The surface that the binder covers is mostly helical, edged by loops, and mixes hydrophobic side chains with charged ones. It belongs to the Act minimal PKS acyl carrier protein of Actinomycetes. The binder is a 92-residue minibinder that meets it with its second and third helices and the loop that follows. All structures and binding effects described here are computed, and however reasonable they look, none has been measured.

Target sequence: MNTTMTIDELREILVACAGGGDDEDGLRGDISDVTFEELGYDSLALIETAARLRLDHDVVVPDEEIAQLRTPRDLLDRINSQIGV

Starting binder: PSAEALKRLIKSDPNSRSAKFVIRFLRLLKIFYEIDEEEGDVSLKEIVEKIFALLEILAKNGFSVDPALIEKFRVEFSGLSDDELKELIEMV

This is the structural model for those sequences.
């Protein structure tokens, strides 16, 4: 059973999918309204994030939609709209 | 063979930009393969093509990965068999 995901739980997923090095350090602050581009998060990291949400959390974010999510808050809201059913 | 060259790259020079890309790509490939394992319909070669298509879409939307790395490794991964791809994902 899934519960509502917190920003801290999403952060850990984003850290796991980061490209290493400098990207990980940028993910430790208050990131909710910082764009993925400003965080240095690249396309490969976003694709992996969506795939890991599918595999480990049974959350589906369509590829078309992931391209339009700009911030961790946007992604978290999308995730929680699905989990809260 | 190109599979052995990729294995050597990630073992001997894992902090290079090229090796980091390959490691991350293989990790993603493995995740997609595990997702598809229950459904059983999609080959690793098809997953490789899907990933490169997604990288291009996101690059156009401002989420950059070095285009030279994408082009180089699109060619190298496209030349690998399903068996070679299976060997590579077991490394990650």
């Amino acid at each position: 059973m899934n519960t509502t995901m917190t920003i801290d739980e999403l952060r850990e997923i984003l850290v796991a999918c980061a490209g290493g090095g400098d990207d990980e350090d940028g993910l430790r602050g208050d990131i909710s309204d910082v764009t993925f581009e400003e965080l240095g998060y690249d396309s490969l990291a976003l694709i992996e994030t969506a795939a890991r949400l599918r595999l480990d959390h049974d959350v589906v974010v369509p590829d078309e939609e992931i391209a339009q999510l700009r911030t961790p808050r946007d992604l978290l809201d999308r995730i929680n709209s699905q989990i809260g059913v | 063979p190109s599979a052995e060259a990729l294995k050597r790259l990630i073992k001997s020079d894992p902090n290079s930009r090229s090796a980091k890309f390959v490691i991350r790509f293989l990790r993603l490939l493995k995740i997609f393969y595990e997702i598809d394992e229950e459904e059983g319909d999609v080959s690793l070669k098809e997953i490789v093509e899907k990933i490169f298509a997604l990288l291009e879409i996101l690059a156009k939307n401002g989420f950059s990965v070095d285009p030279a790395l994408i082009e180089k490794f699109r060619v190298e991964f496209s030349g690998l068999s399903d068996d070679e791809l299976k060997e590579l994902i077991e490394m990650v």

Each step edits the parent sequence, meaning the best design up to that point, and is judged against it. Residues belong to the binder unless identified as the target's.

Step 1. What happens when I35F/L55Y places aromatic rings on helices 2 and 3?

Result: Predicted binding is reduced, and the parent sequence stays. I35 lies against target A51, R54 and L55, whereas F35 loses A51. Y55 reaches the same target residues as the leucine did: S43, L44 and I47. Nearby, F32 loses target I47 and E39 loses its salt bridge to target R54. The rings may disturb their neighbors' fit, though neither can be blamed individually.

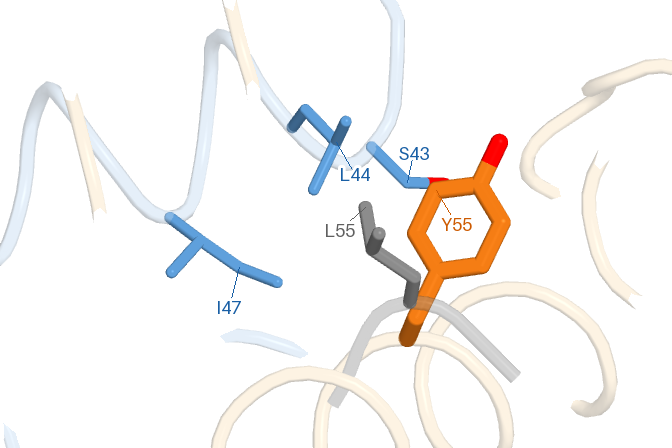
L55Y beside target S43, L44 and I47, with the old side chain in gray, the new one in orange and target residues in blue. The close-ups each come from a single predicted structure, whose polar contacts are dashed; some don't hold up in repeat predictions, and the text doesn't count them.

Step 2. How does the design respond to L28A/I57L, on helices 2 and 3?

Result: The predicted effect is positive, and both edits enter the parent sequence. A28 gives up the leucine's contact with target I47 but keeps target E48. L57 meets target A67, where isoleucine had no lasting contact. F25 also gains target L44, and R24 gains a hydrogen bond to the backbone of target A18. A smaller residue at 28 may let helix 2 settle better, but the credit belongs to the pair.

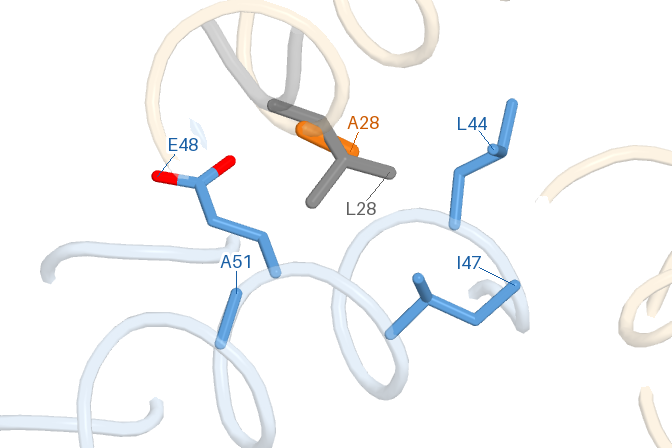
L28A with target L44, I47, E48 and A51.

Step 3. What follows from I31V, which removes one carbon in helix 2?

Result: Predicted binding is improved, so V31 is carried forward. Isoleucine contacts target E48, A51, R52 and L55, and valine keeps all but E48 in this model. No new contact explains the gain. Possibly the shorter branched side chain sits more comfortably against the target helix.

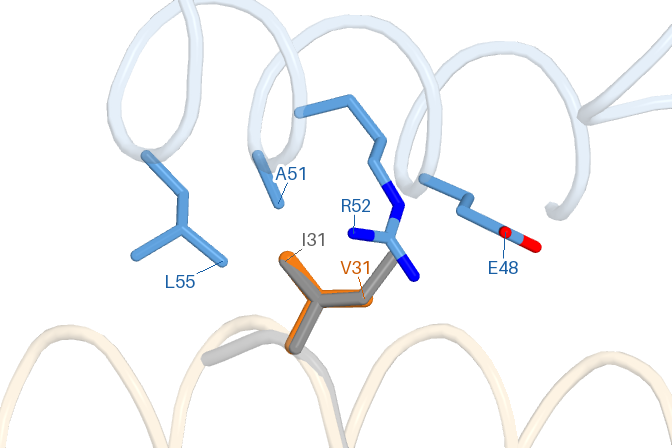
I31V with target E48, A51, R52 and L55.

Step 4. What is the effect of F63I, in the loop after helix 3?

Result: The edit is computed to be strongly unfavorable and is discarded. F63 lies among target F36, L46 and A67. Isoleucine keeps L46 and picks up target S43, but loses F36 and A67, while neighboring S64 loses its hydrogen bonds to target S43. The flat ring probably both fills this hydrophobic site and holds the loop in position.

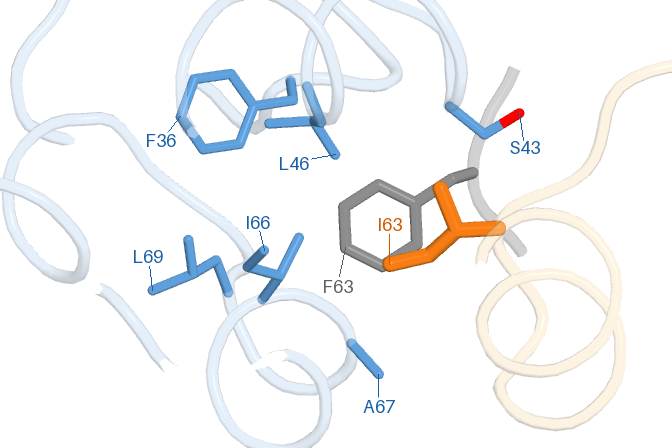
F63I with target F36, S43, L46, I66, A67 and L69.

Step 5. How does F21R/F63I fare, pairing that loop edit with an arginine in helix 2?

Result: Predicted binding is sharply reduced, and neither edit is kept. F21 rests on target L44, but arginine finds no stable partner. I63 touches target L46 and A67 and again misses F36. Since F63I is so costly alone, the separate effect of F21R is unclear.

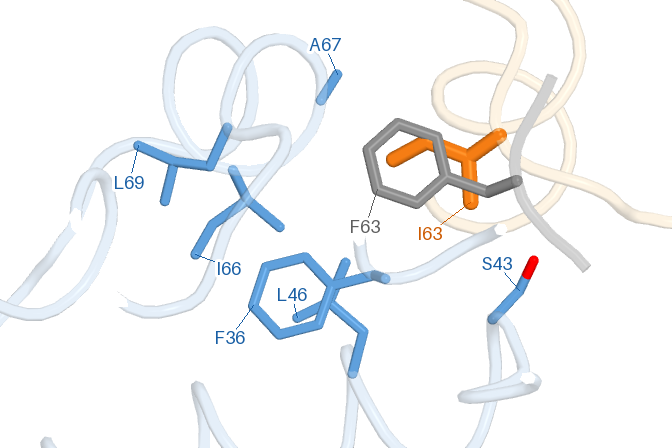
F63I, here accompanied by F21R, with target F36, L46 and A67.

Step 6. What does R27Y/I35E do along helix 2?

Result: The predicted effect is strongly negative, so the parent sequence stands. R27 forms a salt bridge with target E48 and a hydrogen bond to the backbone of target A16; tyrosine merely brushes E48. E35 gains a salt bridge to target R54 but gives up the isoleucine's hydrophobic contacts with target A51 and L55. The new charge pair apparently cannot cover these losses.

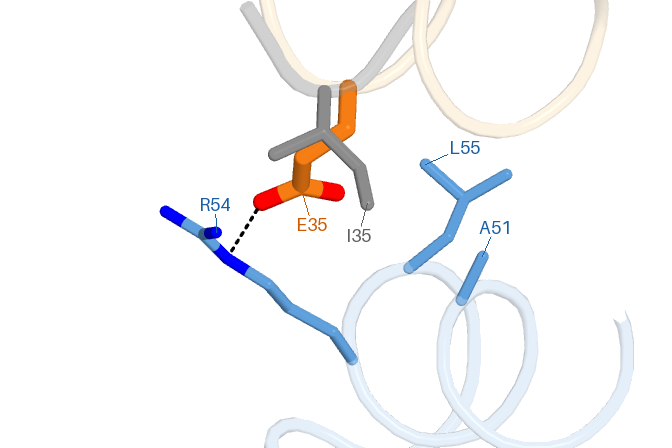
I35E with target A51, R54 and L55.

Step 7. And R27Y/I35A, with alanine in place of that glutamate?

Result: Predicted binding is reduced, though less severely, and the pair is dropped. Y27 again only grazes target E48. A35 loses target A51 but retains R54 and L55, and D36 gains a salt bridge to target R54. Because this design differs from the previous one only at 35, the comparison suggests that a small nonpolar side chain suits the spot better than an acid.

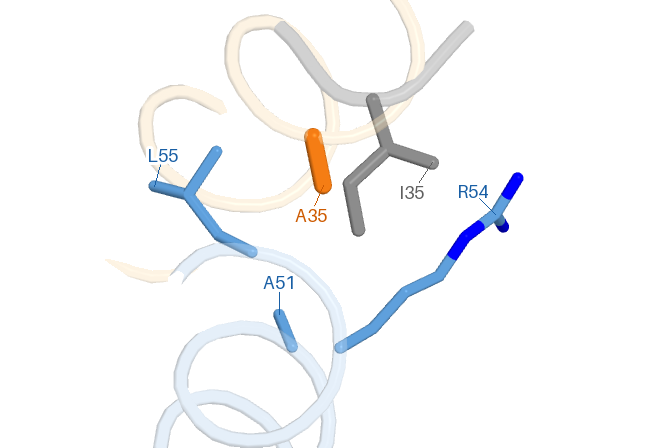
I35A with target A51, R54 and L55.

Step 8. What comes of A28T/L58D, which puts polar groups on both helices?

Result: The pair is computed to be highly unfavorable and is not retained. T28 adds target L44 to the alanine's contact with target E48. L58 spans target S43, I47, I66 and A67; aspartate hydrogen-bonds to S43 and keeps A67 but loses both isoleucines. Stripping water from a carboxylate beside hydrophobic residues is a likely cost, although T28 may contribute too.

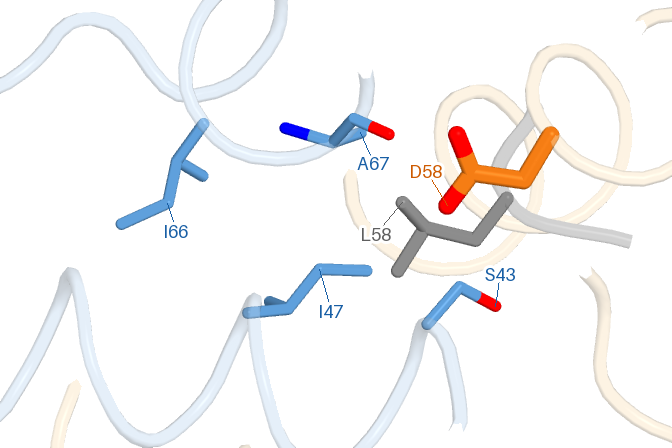
L58D with target S43, I47, I66 and A67.

Step 9. How does F32E/S64G, in helix 2 and the loop, affect the design?

Result: Predicted binding is greatly reduced, leaving the parent sequence in place. F32 covers target I47 and A51, but glutamate reaches only A51. S64 touches target G40 and hydrogen-bonds through its backbone to target S43, whereas glycine makes only faint contact with S43. Glycine has the backbone atoms for those bonds, so its flexibility may be the problem, along with the lost ring at 32.

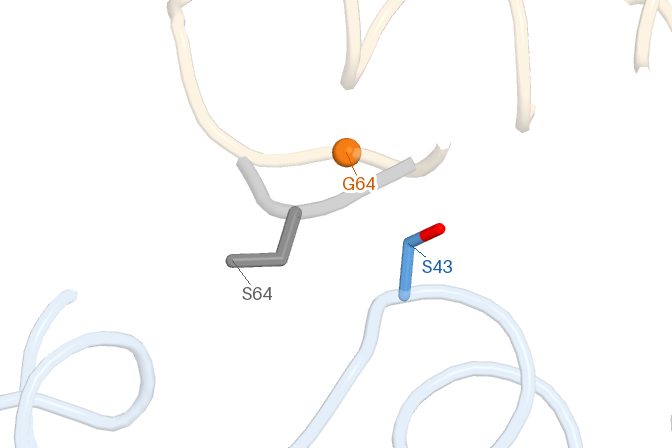
S64G with target S43, the old binder superimposed on the new pose.

Step 10. What is the outcome of E34M/L57A, on helices 2 and 3?

Result: The pair is computed to be favorable and joins the parent sequence. E34 hardly reaches target L55, while methionine lies against it, a natural match of nonpolar side chains. A57 keeps only a trace of the leucine's contact with target A67, and F63 gains target R70. Either edit could be responsible, but a large side chain at 57 appears dispensable.

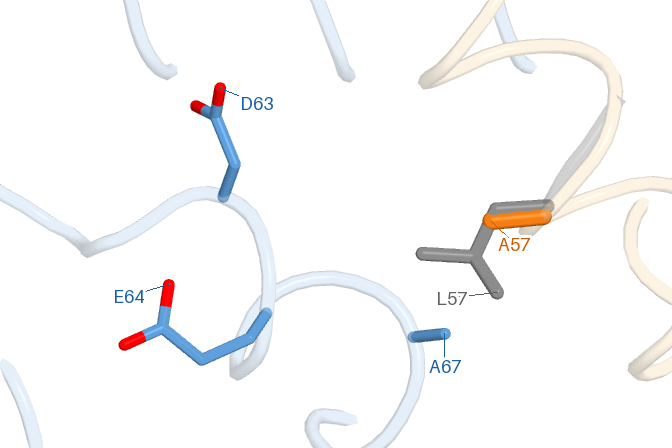
L57A with target D63, E64 and A67.

Step 11. What does L26A do in helix 2?

Result: Predicted binding is essentially unchanged, and the parent sequence keeps its leucine. Neither side chain makes sustained contact with the target, which probably explains the indifference.

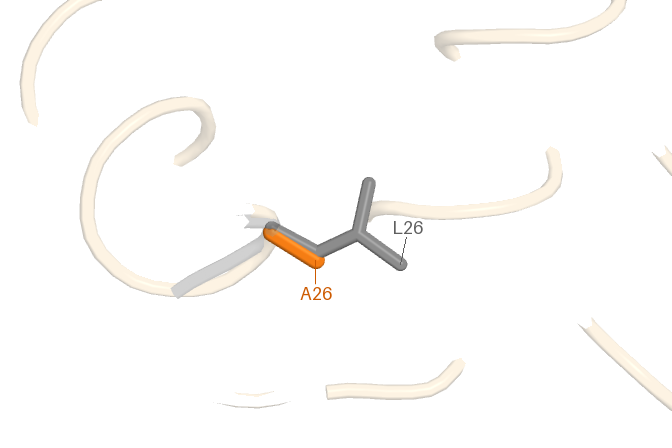
L26A, with no target residue near enough to be drawn.

Step 12. What happens with F21A/F63L, which replaces rings in helix 2 and the loop?

Result: The predicted effect is heavily negative, and both phenylalanines stay. A21 loses target L44. L63 keeps target F36 and L46 but trades A67 and R70 for target E37, D42 and S43, a more polar setting. R24 also exchanges its salt bridge to target D23 for one to target D42. These shifts suggest an altered seating, with the two edits' shares unresolved.

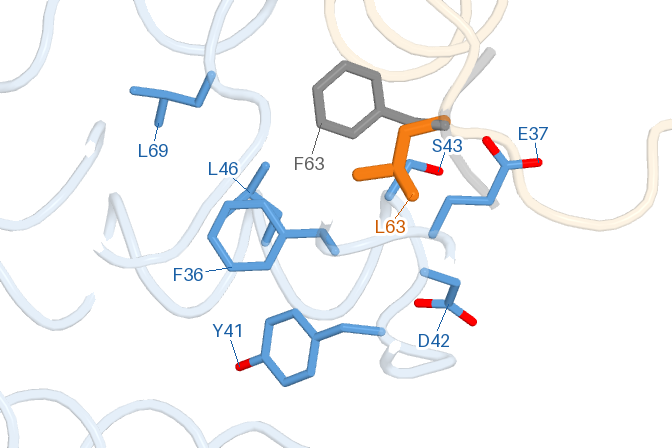
F63L with target F36, E37, D42, S43 and L46.

Step 13. How does E38V/L55K fare, on helices 2 and 3?

Result: Predicted binding is reduced, so neither edit is adopted. E38 only skims target L55, and valine has no consistent contact. At binder position 55, leucine covers target S43, L44 and I47; lysine hydrogen-bonds to S43 and keeps L44 but loses I47. F63 also loses target A67 and R70. A charge is plausibly a poor substitute for hydrophobic cover here.

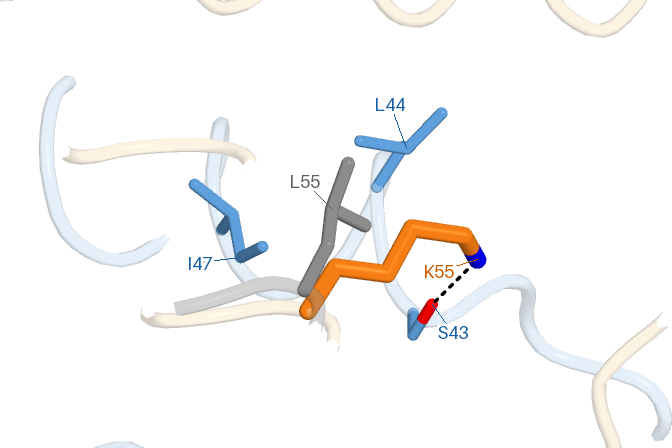
L55K with target S43, L44 and I47.

Step 14. What about F63K alone, a positive charge in the loop?

Result: The edit is computed to be very unfavorable and is set aside. The ring's contacts with target F36, L46, A67 and R70 all disappear, replaced by a hydrogen bond to the backbone of target L69. N61 loses its hydrogen bond to target R70, and S64 its backbone pairing with target S43. As in step 4, the loop seems to depend on the ring.

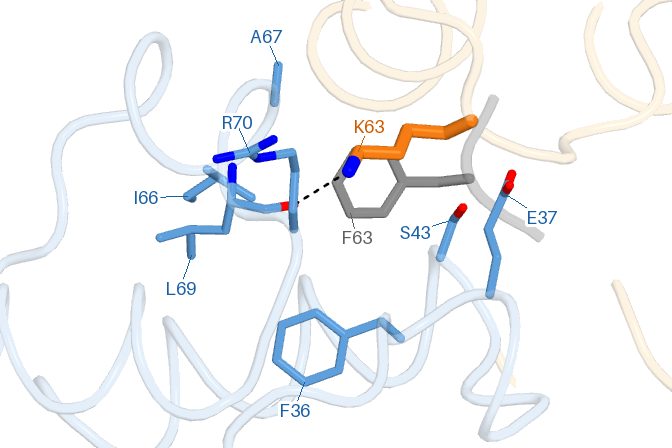
F63K with target F36, A67, L69 and R70.

Step 15. What follows from E39D/G62N, in helix 2 and the loop?

Result: The predicted effect is negative, and the parent sequence remains. Aspartate keeps the charge of E39 but is a carbon shorter, and the salt bridge to target R54 fades to a marginal contact. Position 62 only grazes target E37 with either residue. N61 loses its bond to target R70 and L58 loses target I66, so asparagine may also be reshaping the turn.

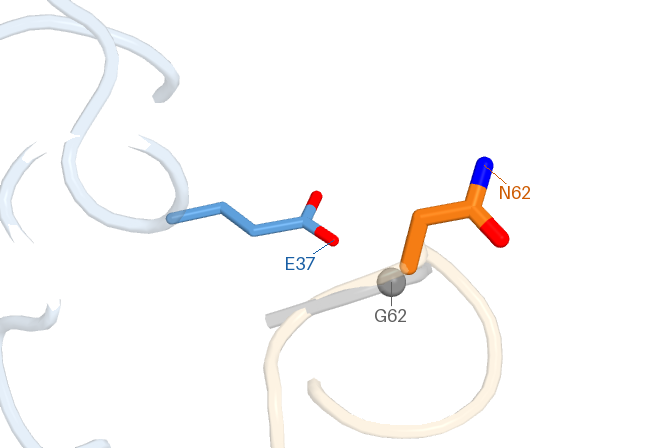
G62N with target E37.

Step 16. What does K50L/L58M do on helix 3?

Result: Predicted binding is reduced, and the pair is left behind. Leucine cannot make the salt bridge that K50 forms with target D63. M58 keeps target S43, I47, I66 and A67 and adds L46, yet I51 loses target I47 and binder L55 loses target S43. The missing charge pair is a plausible cause, though methionine may also displace its neighbors.

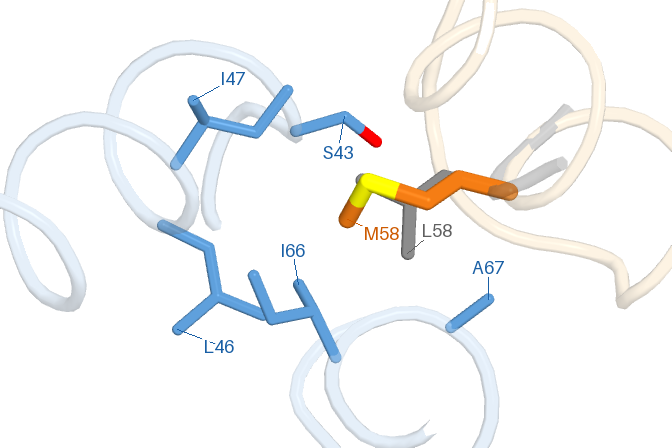
L58M with target S43, L46, I47, I66 and A67.

Step 17. How does A28Q, in helix 2, affect the design?

Result: The predicted effect is severely negative, so alanine stays. A28 sits against target E48, but with glutamine the complex cannot be modelled reliably, and no new contacts can be assigned. Leucine is accommodated here in the starting design, so size alone is an incomplete explanation. A long, polar side chain in a tight space may be the difficulty.

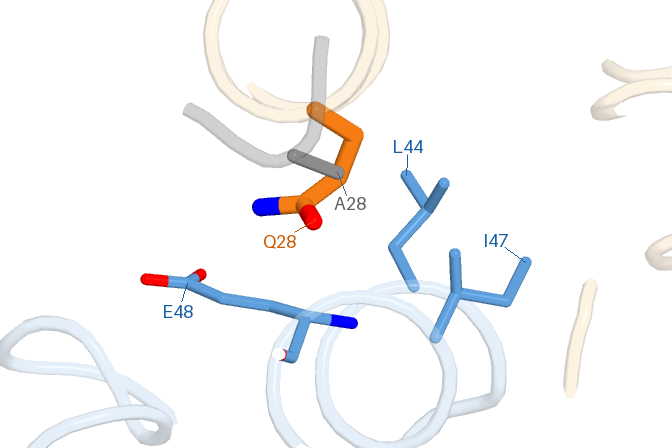
A28Q with target L44, I47 and E48.

Step 18. What comes of F25R/F63W, in helix 2 and the loop?

Result: Predicted binding is drastically reduced, and neither edit is kept. In the parent sequence, F25 rests on target L44, and F63 on target F36, L46, A67 and R70. The variant has no trustworthy placement on the target. Arginine may be ill suited to L44, or tryptophan too large for the loop's site, and this step cannot tell which.

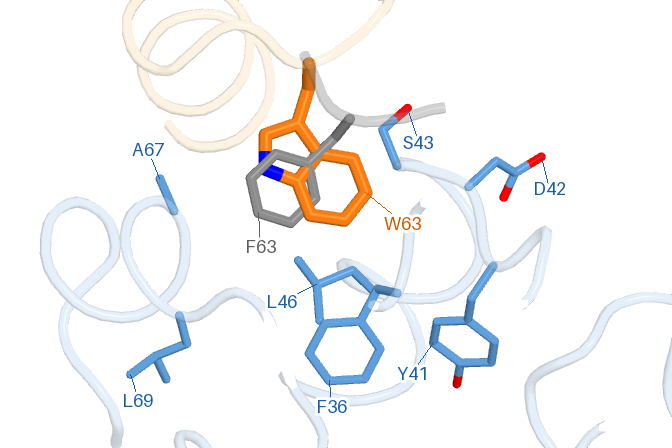
F63W with target F36, S43, L46 and A67.

The best design overall is the one from step 10. It differs from the start by L28A/I31V/E34M/I57A, its predicted binding is greatly improved, and its interface is modelled with confidence.

Final binder: PSAEALKRLIKSDPNSRSAKFVIRFLRALKVFYMIDEEEGDVSLKEIVEKIFALLEALAKNGFSVDPALIEKFRVEFSGLSDDELKELIEMV

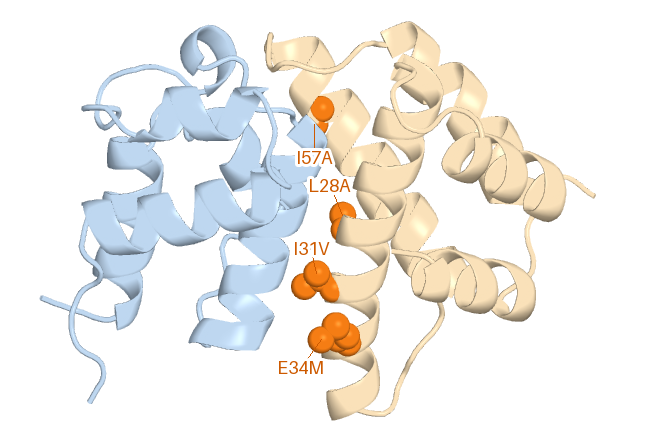
The final complex, with the target in pale blue, the binder in pale orange and side chains that differ from the start as orange spheres.

The predictions favor a hydrophobic center with polar contacts around it. Phenylalanine at 63, against target F36, L46, A67 and R70, is the clearest preference: isoleucine and lysine each carry a large predicted cost alone. Beside it, S64 ties the loop to target S43. Target L44 is covered by F21, F25 and binder L55, and target I47 by F32, I51, L54, L55 and L58.

Along helix 2, the predictions favor compact nonpolar residues where the helices meet: alanine at 28 and valine at 31, with M34 and I35 reaching target L55. At the edges, the favored design has long charged side chains, pairing R24 with target D23, R27 with target E48, E39 with target R54 and K50 with target D63. Positions 26 and 57 tolerate alanine.

The changes to avoid, by these predictions, are replacing F63 and putting glutamine at 28. With less certainty, because the evidence comes from paired edits, they also disfavor charges at 21, 25, 32, 35, 55 or 58, rings at 35 and 55, glycine at 64, and shortening or neutralizing the salt-bridging residues. A new hydrogen bond or salt bridge does not make up for lost hydrophobic contact in these models.